# Tuning a nanobody against UPF0235 protein HDIA_3711

The target, UPF0235 protein HDIA_3711 from Hyphomicrobiales: MDANGPLRLEGDDLIVIVRATPRAPRDEIAGVKAMSDGREVVQARVRAVPEDGAANAAIAALVAKAAGMPKSAGNVTAGQTSRVKTVRVTGAGKPGLDALSRLCGL

The starting nanobody, numbered sequentially along its chain: EVQLVESGGGLVQPGGSLRLSCAASGFGDNLITMGWFRQAPGQEREFVALIRWRSGSADYEDSAKGRFTISRDNAKNTVYLQMNSLKPEDTGVYFCAAREYTSTGVTGWRYWGQGTQVTVSS

Predicted complex (target, then binder):
């Protein structure tokens, strides 16, 4: 087991491993959850449907806001068609890492 | 020096119980998650349970739910795994593991104990 955790910095950018739930009752970061192999992911729920990139845009915006950044700072950079996605929040820095970690109960 | 020291393994009959302990030292304020993994001979190590150090919340792999309980004693930097209703399939070496919160993020499962043997056999 040598994979990184769900939150890390690459320079000033925050990298977040997210498990997405589209069609949820509300947009929310619901903490972290362990997957079957013991990796943790940030749980993100969005109202958006899983079609036409709507869910990806909503997930990226939600994570960016949770990291204290404008929604435009968030982008899904991997896993666009998977439940488990990688979100980069440009410029979030250590403050963004700390904010999202605290929100997730870490 | 960071150390994880497991204890509490042993031989038990099906349906029996064991309590594992893992004492952690050397982490300072950085300890964020502890967990248990197990490895049967010839198998890959598999996740059993984890507990988040600050909140106390826990997650379990499916076969452990309802039978195993992970808990912590923050004052002693110790995590426990109470294992009830043990089955032969639970046999293996149980490893304690830990993750840190660092200036650049949450680590993977970077630190591991030596393992403690659990054998469930009639």
């Amino acid at each position: 087991m040598d994979a990184n955790g769900p939150l890390r910095l690459e320079g000033d950018d925050l990298i977040v491993i997210v498990r997405a739930t589209p069609r949820a009752p509300r947009d929310e970061i619901a903490g972290v959850k362990a997957m079957s192999d013991g990796r943790e992911v940030v749980q993100a729920r969005v109202r958006a449907v899983p079609e036409d990139g709507a869910a990806n845009a909503a997930i990226a915006a939600l994570v960016a806001k949770a990291a204290g950044m404008p929604k435009s700072a968030g982008n899904v950079t991997a896993g666009q068609t998977s439940r488990v996605k990688t979100v980069r929040v440009t410029g979030a820095g250590k403050p963004g890492l700390d904010a999202l970690s605290r929100l997730c109960g870490l | 020096e960071v150390q994880l020291v497991e204890s509490g393994g042993g031989l038990v009959q099906p349906g029996g119980s064991l309590r594992l302990s893992c004492a952690a030292s050397g982490f300072g304020d950085n300890l964020i998650t502890m967990g248990w993994f197990r490895q049967a001979p010839g198998q890959e190590r598999e996740f059993v349970a984890l507990i988040r150090w600050r909140s106390g919340s826990a997650d379990y792999e499916d076969s452990a739910k309802g039978r195993f309980t992970i808990s912590r004693d923050n004052a002693k930097n110790t995590v426990y795994l109470q294992m009830n209703s043990l089955k032969p399939e639970d046999t293996g070496v149980y490893f304690c593991a830990a993750r840190e919160y660092t200036s650049t993020g949450v680590t993977g499962w970077r630190y591991w104990g030596q393992g403690t043997q659990v054998t469930v056999s009639s």

However plausible they look, all structures and binding effects here are computed predictions, not measurements.

## Step 1

Problem: Does Thr102 to Asn, in CDR3, make this nanobody a better binder?

Solution: No, predicted binding is about the same, so the starting design stays. Threonine only grazes target Lys94 and Leu97, and asparagine still grazes Lys94, so little changes.

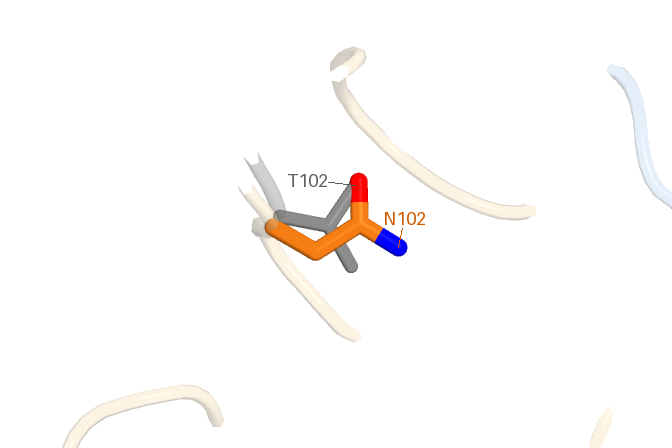
Thr102 to Asn, with the old side chain gray and the new orange; target residues, blue in other close-ups, are too distant to draw. Here and below, any dashes link polar atoms that lie close in one sampled model; a bond that most other predictions lack is treated as absent in the text.

## Step 2

Problem: Would Arg52 to Leu, in CDR2, make the binder better?

Solution: Probably not; the prediction is far worse. Arginine rests against target Val32 and forms a salt bridge with Glu40. Uncharged leucine cannot make that bridge, which may be why the variant finds no reliable binding position.

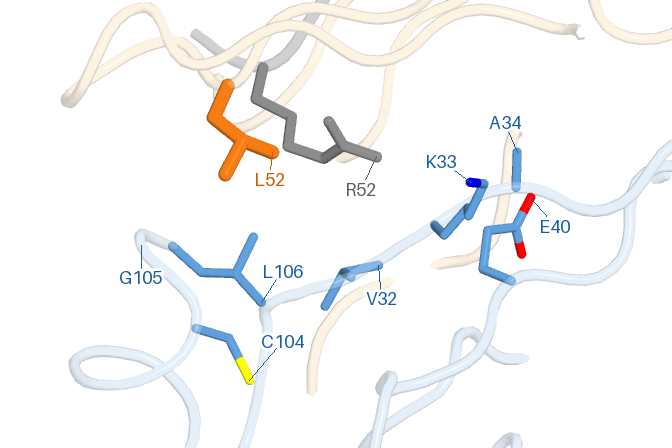
Arg52 to Leu, with target Val32, Glu40 and their neighbors.

## Step 3

Problem: In your view, do Arg54 to Gln, Ser55 to Lys and Ser103 to Lys help the binder stick?

Solution: No, predicted binding worsens. Position 54 loses a faint contact with target Leu106, while both lysines stay peripheral. Lys103 might repel target Lys94, but the contacts offer no clear explanation.

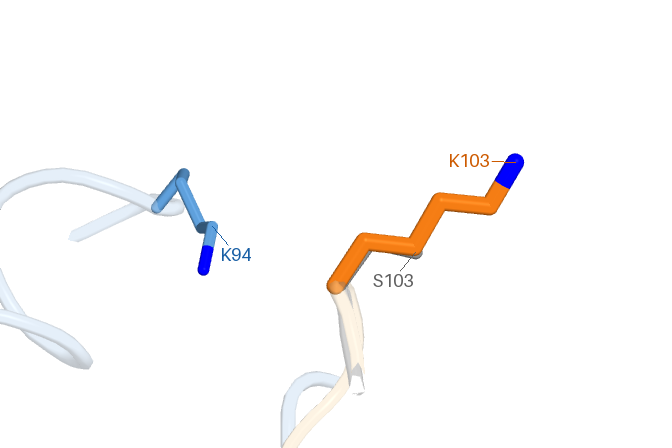
Ser103 to Lys, beside target Lys94.

## Step 4

Problem: A quick check on Tyr101 to Leu, Ser103 to Pro and Trp109 to Phe, all in CDR3: gain, loss or wash?

Solution: A large predicted loss. Leucine gives up tyrosine's hydrogen bonds to target Asp98 and Ser101. Phenylalanine lacks the ring NH that bonds to target Gly38's backbone, and only skims Met1. Proline stays peripheral, and the blame cannot be divided.

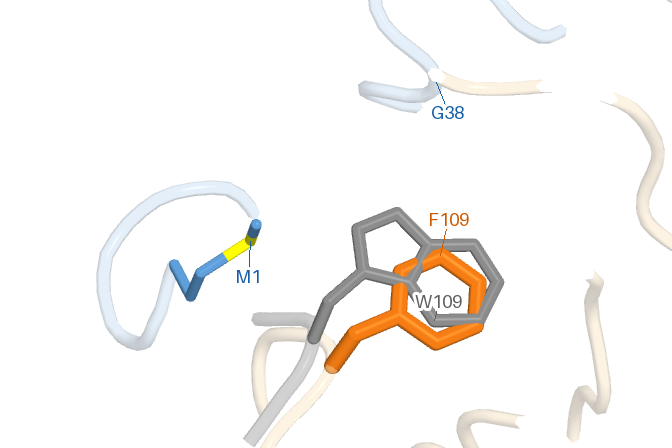
Trp109 to Phe, with target Met1 and Gly38.

## Step 5

Problem: With Arg52 to Lys, Thr104 to Tyr and Val106 to Tyr, is binding stronger or weaker than in the best design so far?

Solution: Far weaker, by prediction, with no dependable placement. Binder Thr104 and Val106 pair backbone to backbone with target Leu9, Leu7 and Gly5. Bulky tyrosines might disrupt that pairing, or lysine might poorly replace arginine despite sharing its charge.

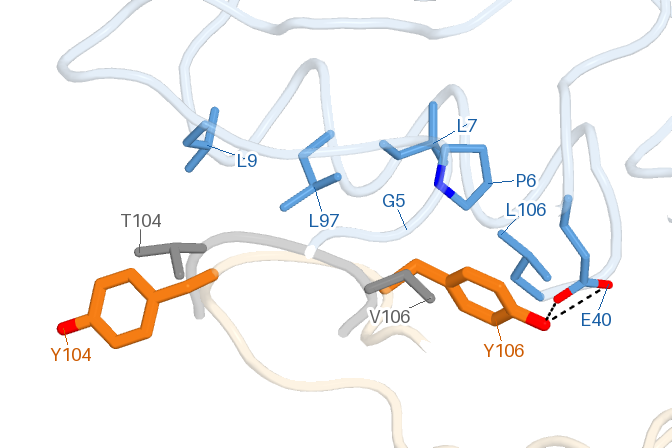
Val106 to Tyr and Thr104 to Tyr, near target Gly5, Pro6, Leu7 and Leu9.

## Step 6

Problem: Do Arg54 to Val, Asp59 to Gln and Thr104 to Gln make a better binder?

Solution: No, a much worse one in the model. Gln59, in CDR2, bonds to the target backbone but forfeits aspartate's salt bridge with target Lys33, a plausible cost. Gln104 keeps its backbone bond, Val54 makes no lasting contact, and some packing elsewhere disappears.

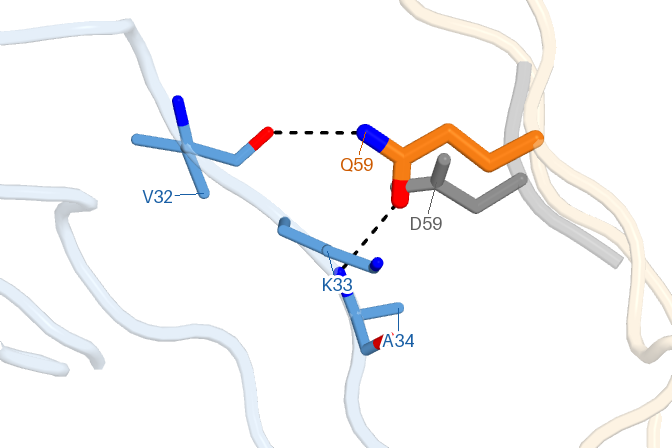
Asp59 to Gln, with target Val32, Lys33 and Ala34.

## Step 7

Problem: Would Tyr101 to Phe improve the binder?

Solution: Probably not; modelled binding is worse. The ring still lies against target Leu97 and Ser101, but the hydrogen bonds to Asp98 and Ser101 vanish. Since only a hydroxyl is removed, that group appears to help grip this target helix.

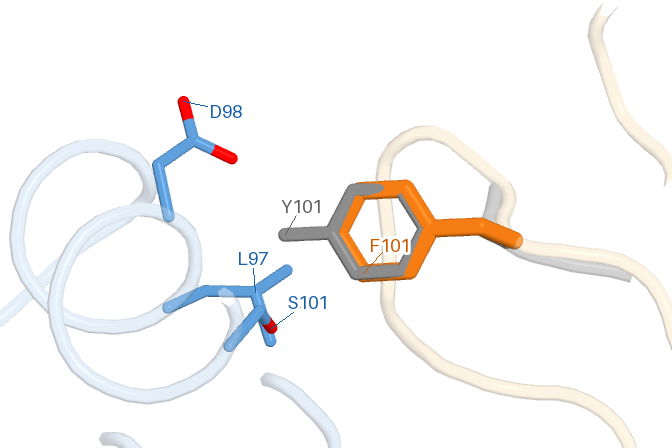
Tyr101 to Phe, with target Leu97, Asp98 and Ser101.

## Step 8

Problem: Would you expect Arg52 to Tyr to make the binder stick better?

Solution: No, computed binding is far worse, and the complex has no trustworthy arrangement. Tyrosine can donate a hydrogen bond, but that apparently cannot replace arginine's charge pairing with target Glu40.

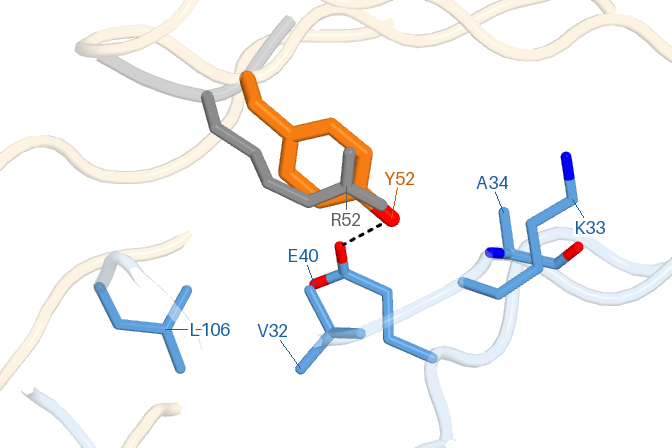
Arg52 to Tyr, near target Val32, Lys33, Ala34 and Glu40.

## Step 9

Problem: Ile32 to Phe, in CDR1: gain, loss or wash?

Solution: A large loss is predicted. Both side chains meet target Leu106, but binder Tyr101 now loses target Ser101, and binder Val106 loses target Pro6. The larger ring may nudge CDR3 out of place.

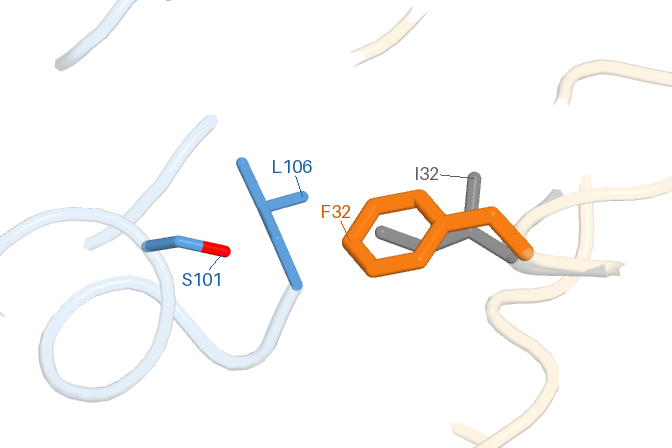
Ile32 to Phe, with target Ser101 and Leu106.

## Step 10

Problem: Is a variant with Arg99 to Gly, Thr104 to Ser and Arg110 to Leu stronger or weaker?

Solution: Stronger, by prediction, and it becomes the best design so far. Glycine surrenders a salt bridge with target Glu40, serine keeps the backbone bond to target Leu9, and leucine brushes target Ala3. Binder Val106 trades packing against target Gly5 for Leu7. No single mutation can take credit, but Arg99's bridge seems dispensable in this combination.

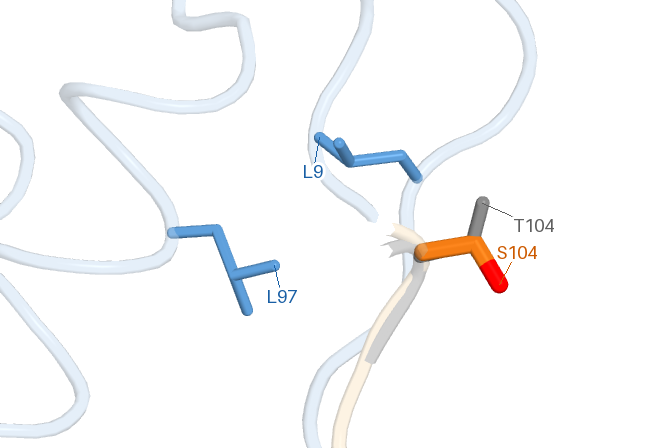
Thr104 to Ser, with target Leu9 and Leu97.

## Step 11

Problem: Does adding Gly105 to Ala make a better binder?

Solution: Yes, predicted binding improves, and this mutation is carried forward too. Glycine only skims the target, whereas alanine settles against target Arg8. Binder Ser104 and Leu110 also gain packing, although a backbone bond to target Gly5 goes. The added methyl probably makes the loop fit more snugly.

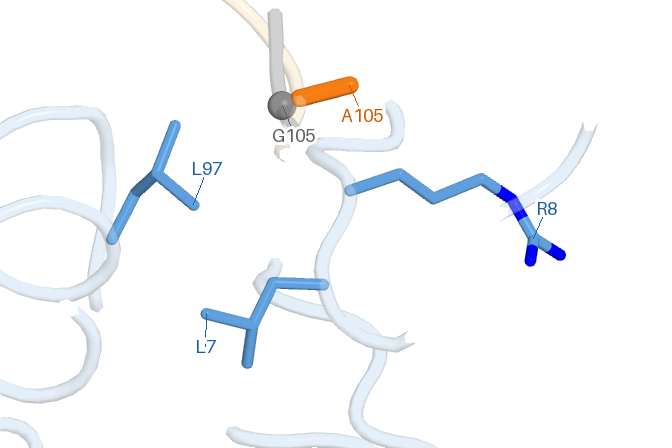
Gly105 to Ala, with target Leu7, Arg8 and Leu97.

## Step 12

Problem: Would Trp109 to Asp make the binder better?

Solution: Probably not; it looks far worse in the model, with no convincing binding position. Tryptophan donates a hydrogen bond to target Gly38's backbone. Small, charged aspartate offers neither that donor nor a broad ring, which may explain the drop.

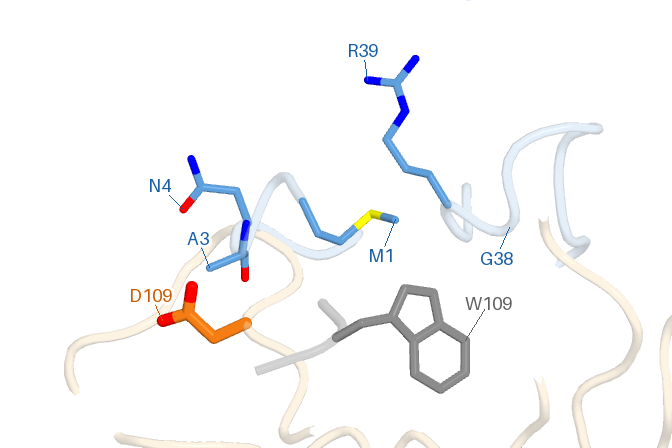
Trp109 to Asp, overlaid on the earlier design's pose, near target Met1, Gly38 and Arg39.

## Step 13

Problem: What is your view: does Gly108 to Asp tighten binding?

Solution: No, predicted binding worsens. Glycine's backbone bond to target Ala3 disappears. Aspartate gains a bond to target Glu40's backbone but sits near that residue's negative charge, probably a poor trade.

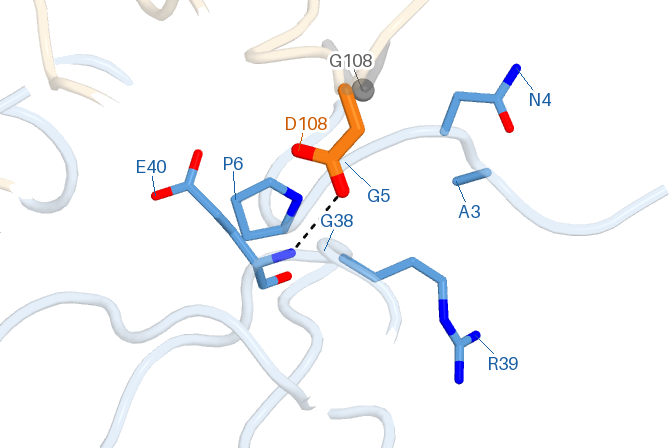
Gly108 to Asp, near target Ala3, Gly5 and Glu40.

## Step 14

Problem: Arg52 to Ile, Ser104 to Val and Thr107 to Phe: gain, loss or wash?

Solution: A large computed loss. Isoleucine meets target Leu106 and phenylalanine meets target Ala3, while valine keeps its backbone bond. However, arginine's bonds to target Val32 and Glu40 are gone, a likely cause given the earlier Arg52 replacements.

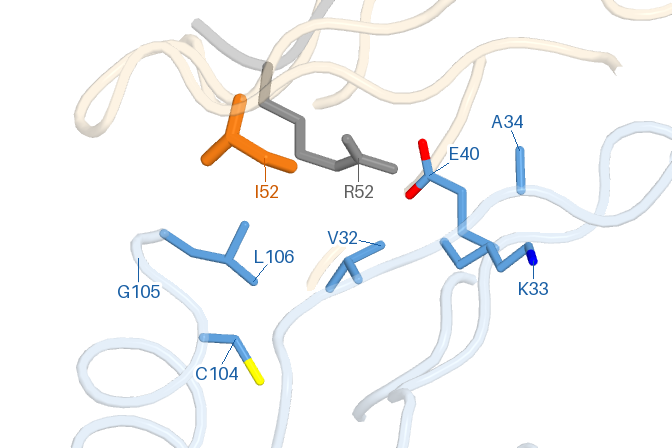
Arg52 to Ile, near target Val32, Glu40 and Leu106.

## Step 15

Problem: Is the binder stronger or weaker with Asp59 to Tyr, Tyr101 to Lys and Val106 to Leu?

Solution: It is predicted to be far weaker. Lysine gains a salt bridge with target Asp98, and leucine maintains backbone pairing. These apparently cannot offset the losses, which include Asp59's bonds to target Lys33 and Ala34 and Tyr101's packing against target Ser101.

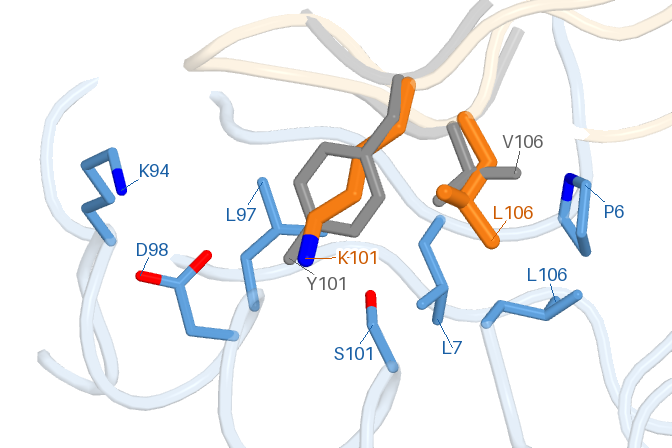
Val106 to Leu and Tyr101 to Lys, near target Pro6, Leu7, Asp98 and Ser101.

## Step 16

Problem: Does Gly108 to Phe make a better binder?

Solution: No, the prediction is far worse. The ring reaches target Pro6 and Glu40, but the backbone bond to target Ala3 goes, as does binder Thr33's hydrogen bond to Glu40. Binder Asp59 also ends up near that negative glutamate, suggesting that bulk here distorts the surroundings.

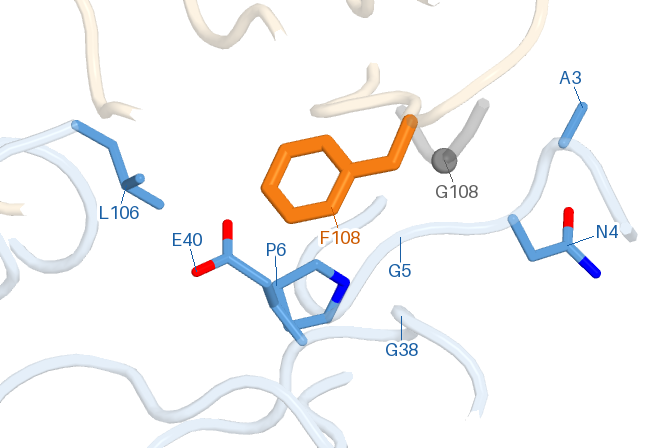
Gly108 to Phe, near target Ala3, Pro6 and Glu40.

## Step 17

Problem: Would Gly108 to Thr improve the binder?

Solution: Probably not; modelled binding is worse. Threonine touches target Glu40 but also loses the bond to target Ala3. Charged, aromatic and small polar replacements all share this defect, so the loop may need glycine's compactness or backbone freedom.

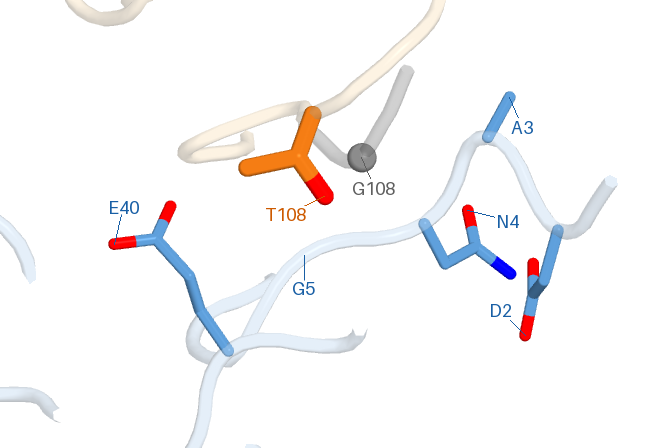
Gly108 to Thr, near target Ala3, Gly5 and Glu40.

## Step 18

Problem: Do you think Tyr101 to Leu, Ser103 to Asp and Ala105 to Val help the binder stick?

Solution: No, predicted binding falls sharply. Aspartate rests against target Lys94 and valine still meets target Arg8, but leucine cannot hydrogen-bond to target Asp98. Binder Gly108's backbone bond also breaks. Losing tyrosine probably contributes, as step 7 suggests.

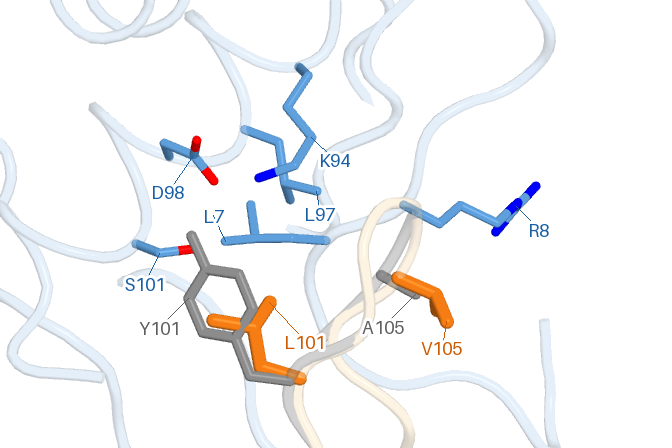
Ala105 to Val and Tyr101 to Leu, near target Arg8, Asp98 and Ser101.

## Step 19

Problem: Thr102 to Met: gain, loss or wash?

Solution: A large predicted loss. Like threonine, methionine only grazes target Leu97, yet the binder shifts and loses packing against target Ala3, Leu9 and Leu106. The local contacts do not explain why asparagine is tolerated and methionine is not.

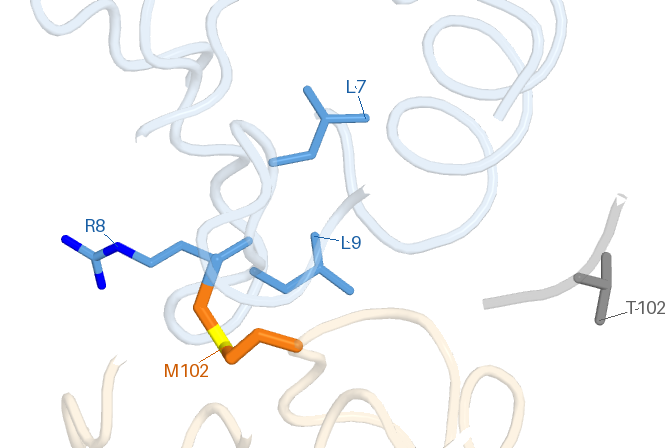
Thr102 to Met, with the old binder overlaid on the new pose, and target Leu7, Arg8 and Leu9.

## What this target wants

The overall best design comes from step 11 and is predicted to bind far better than the start, with a confidently modelled interface. It carries Arg99 to Gly, Thr104 to Ser, Gly105 to Ala and Arg110 to Leu.

Its sequence: EVQLVESGGGLVQPGGSLRLSCAASGFGDNLITMGWFRQAPGQEREFVALIRWRSGSADYEDSAKGRFTISRDNAKNTVYLQMNSLKPEDTGVYFCAAGEYTSSAVTGWLYWGQGTQVTVSS

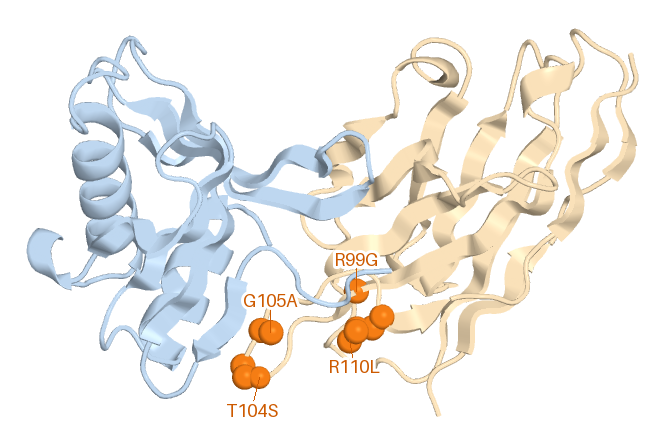
The final complex, with the target pale blue, the binder pale orange and the mutated side chains as orange spheres.

The predictions favor complementary charges in CDR2, with Arg52 facing target Glu40 and Asp59 facing target Lys33. In CDR3 they favor aromatics that also hydrogen-bond: Tyr101 to target Asp98, and Trp109 to target Gly38. Binder Ser104, Val106 and Gly108 pair with the target's N-terminal backbone, while a small alanine at 105 adds packing. Framework residues Phe37, Phe47 and Trp112 also make contact but are untested.

The predictions argue against replacing Gly108, putting a ring at binder position 32 or methionine at 102, and trading the polar anchors at 52, 59 and 101 for hydrophobic contact.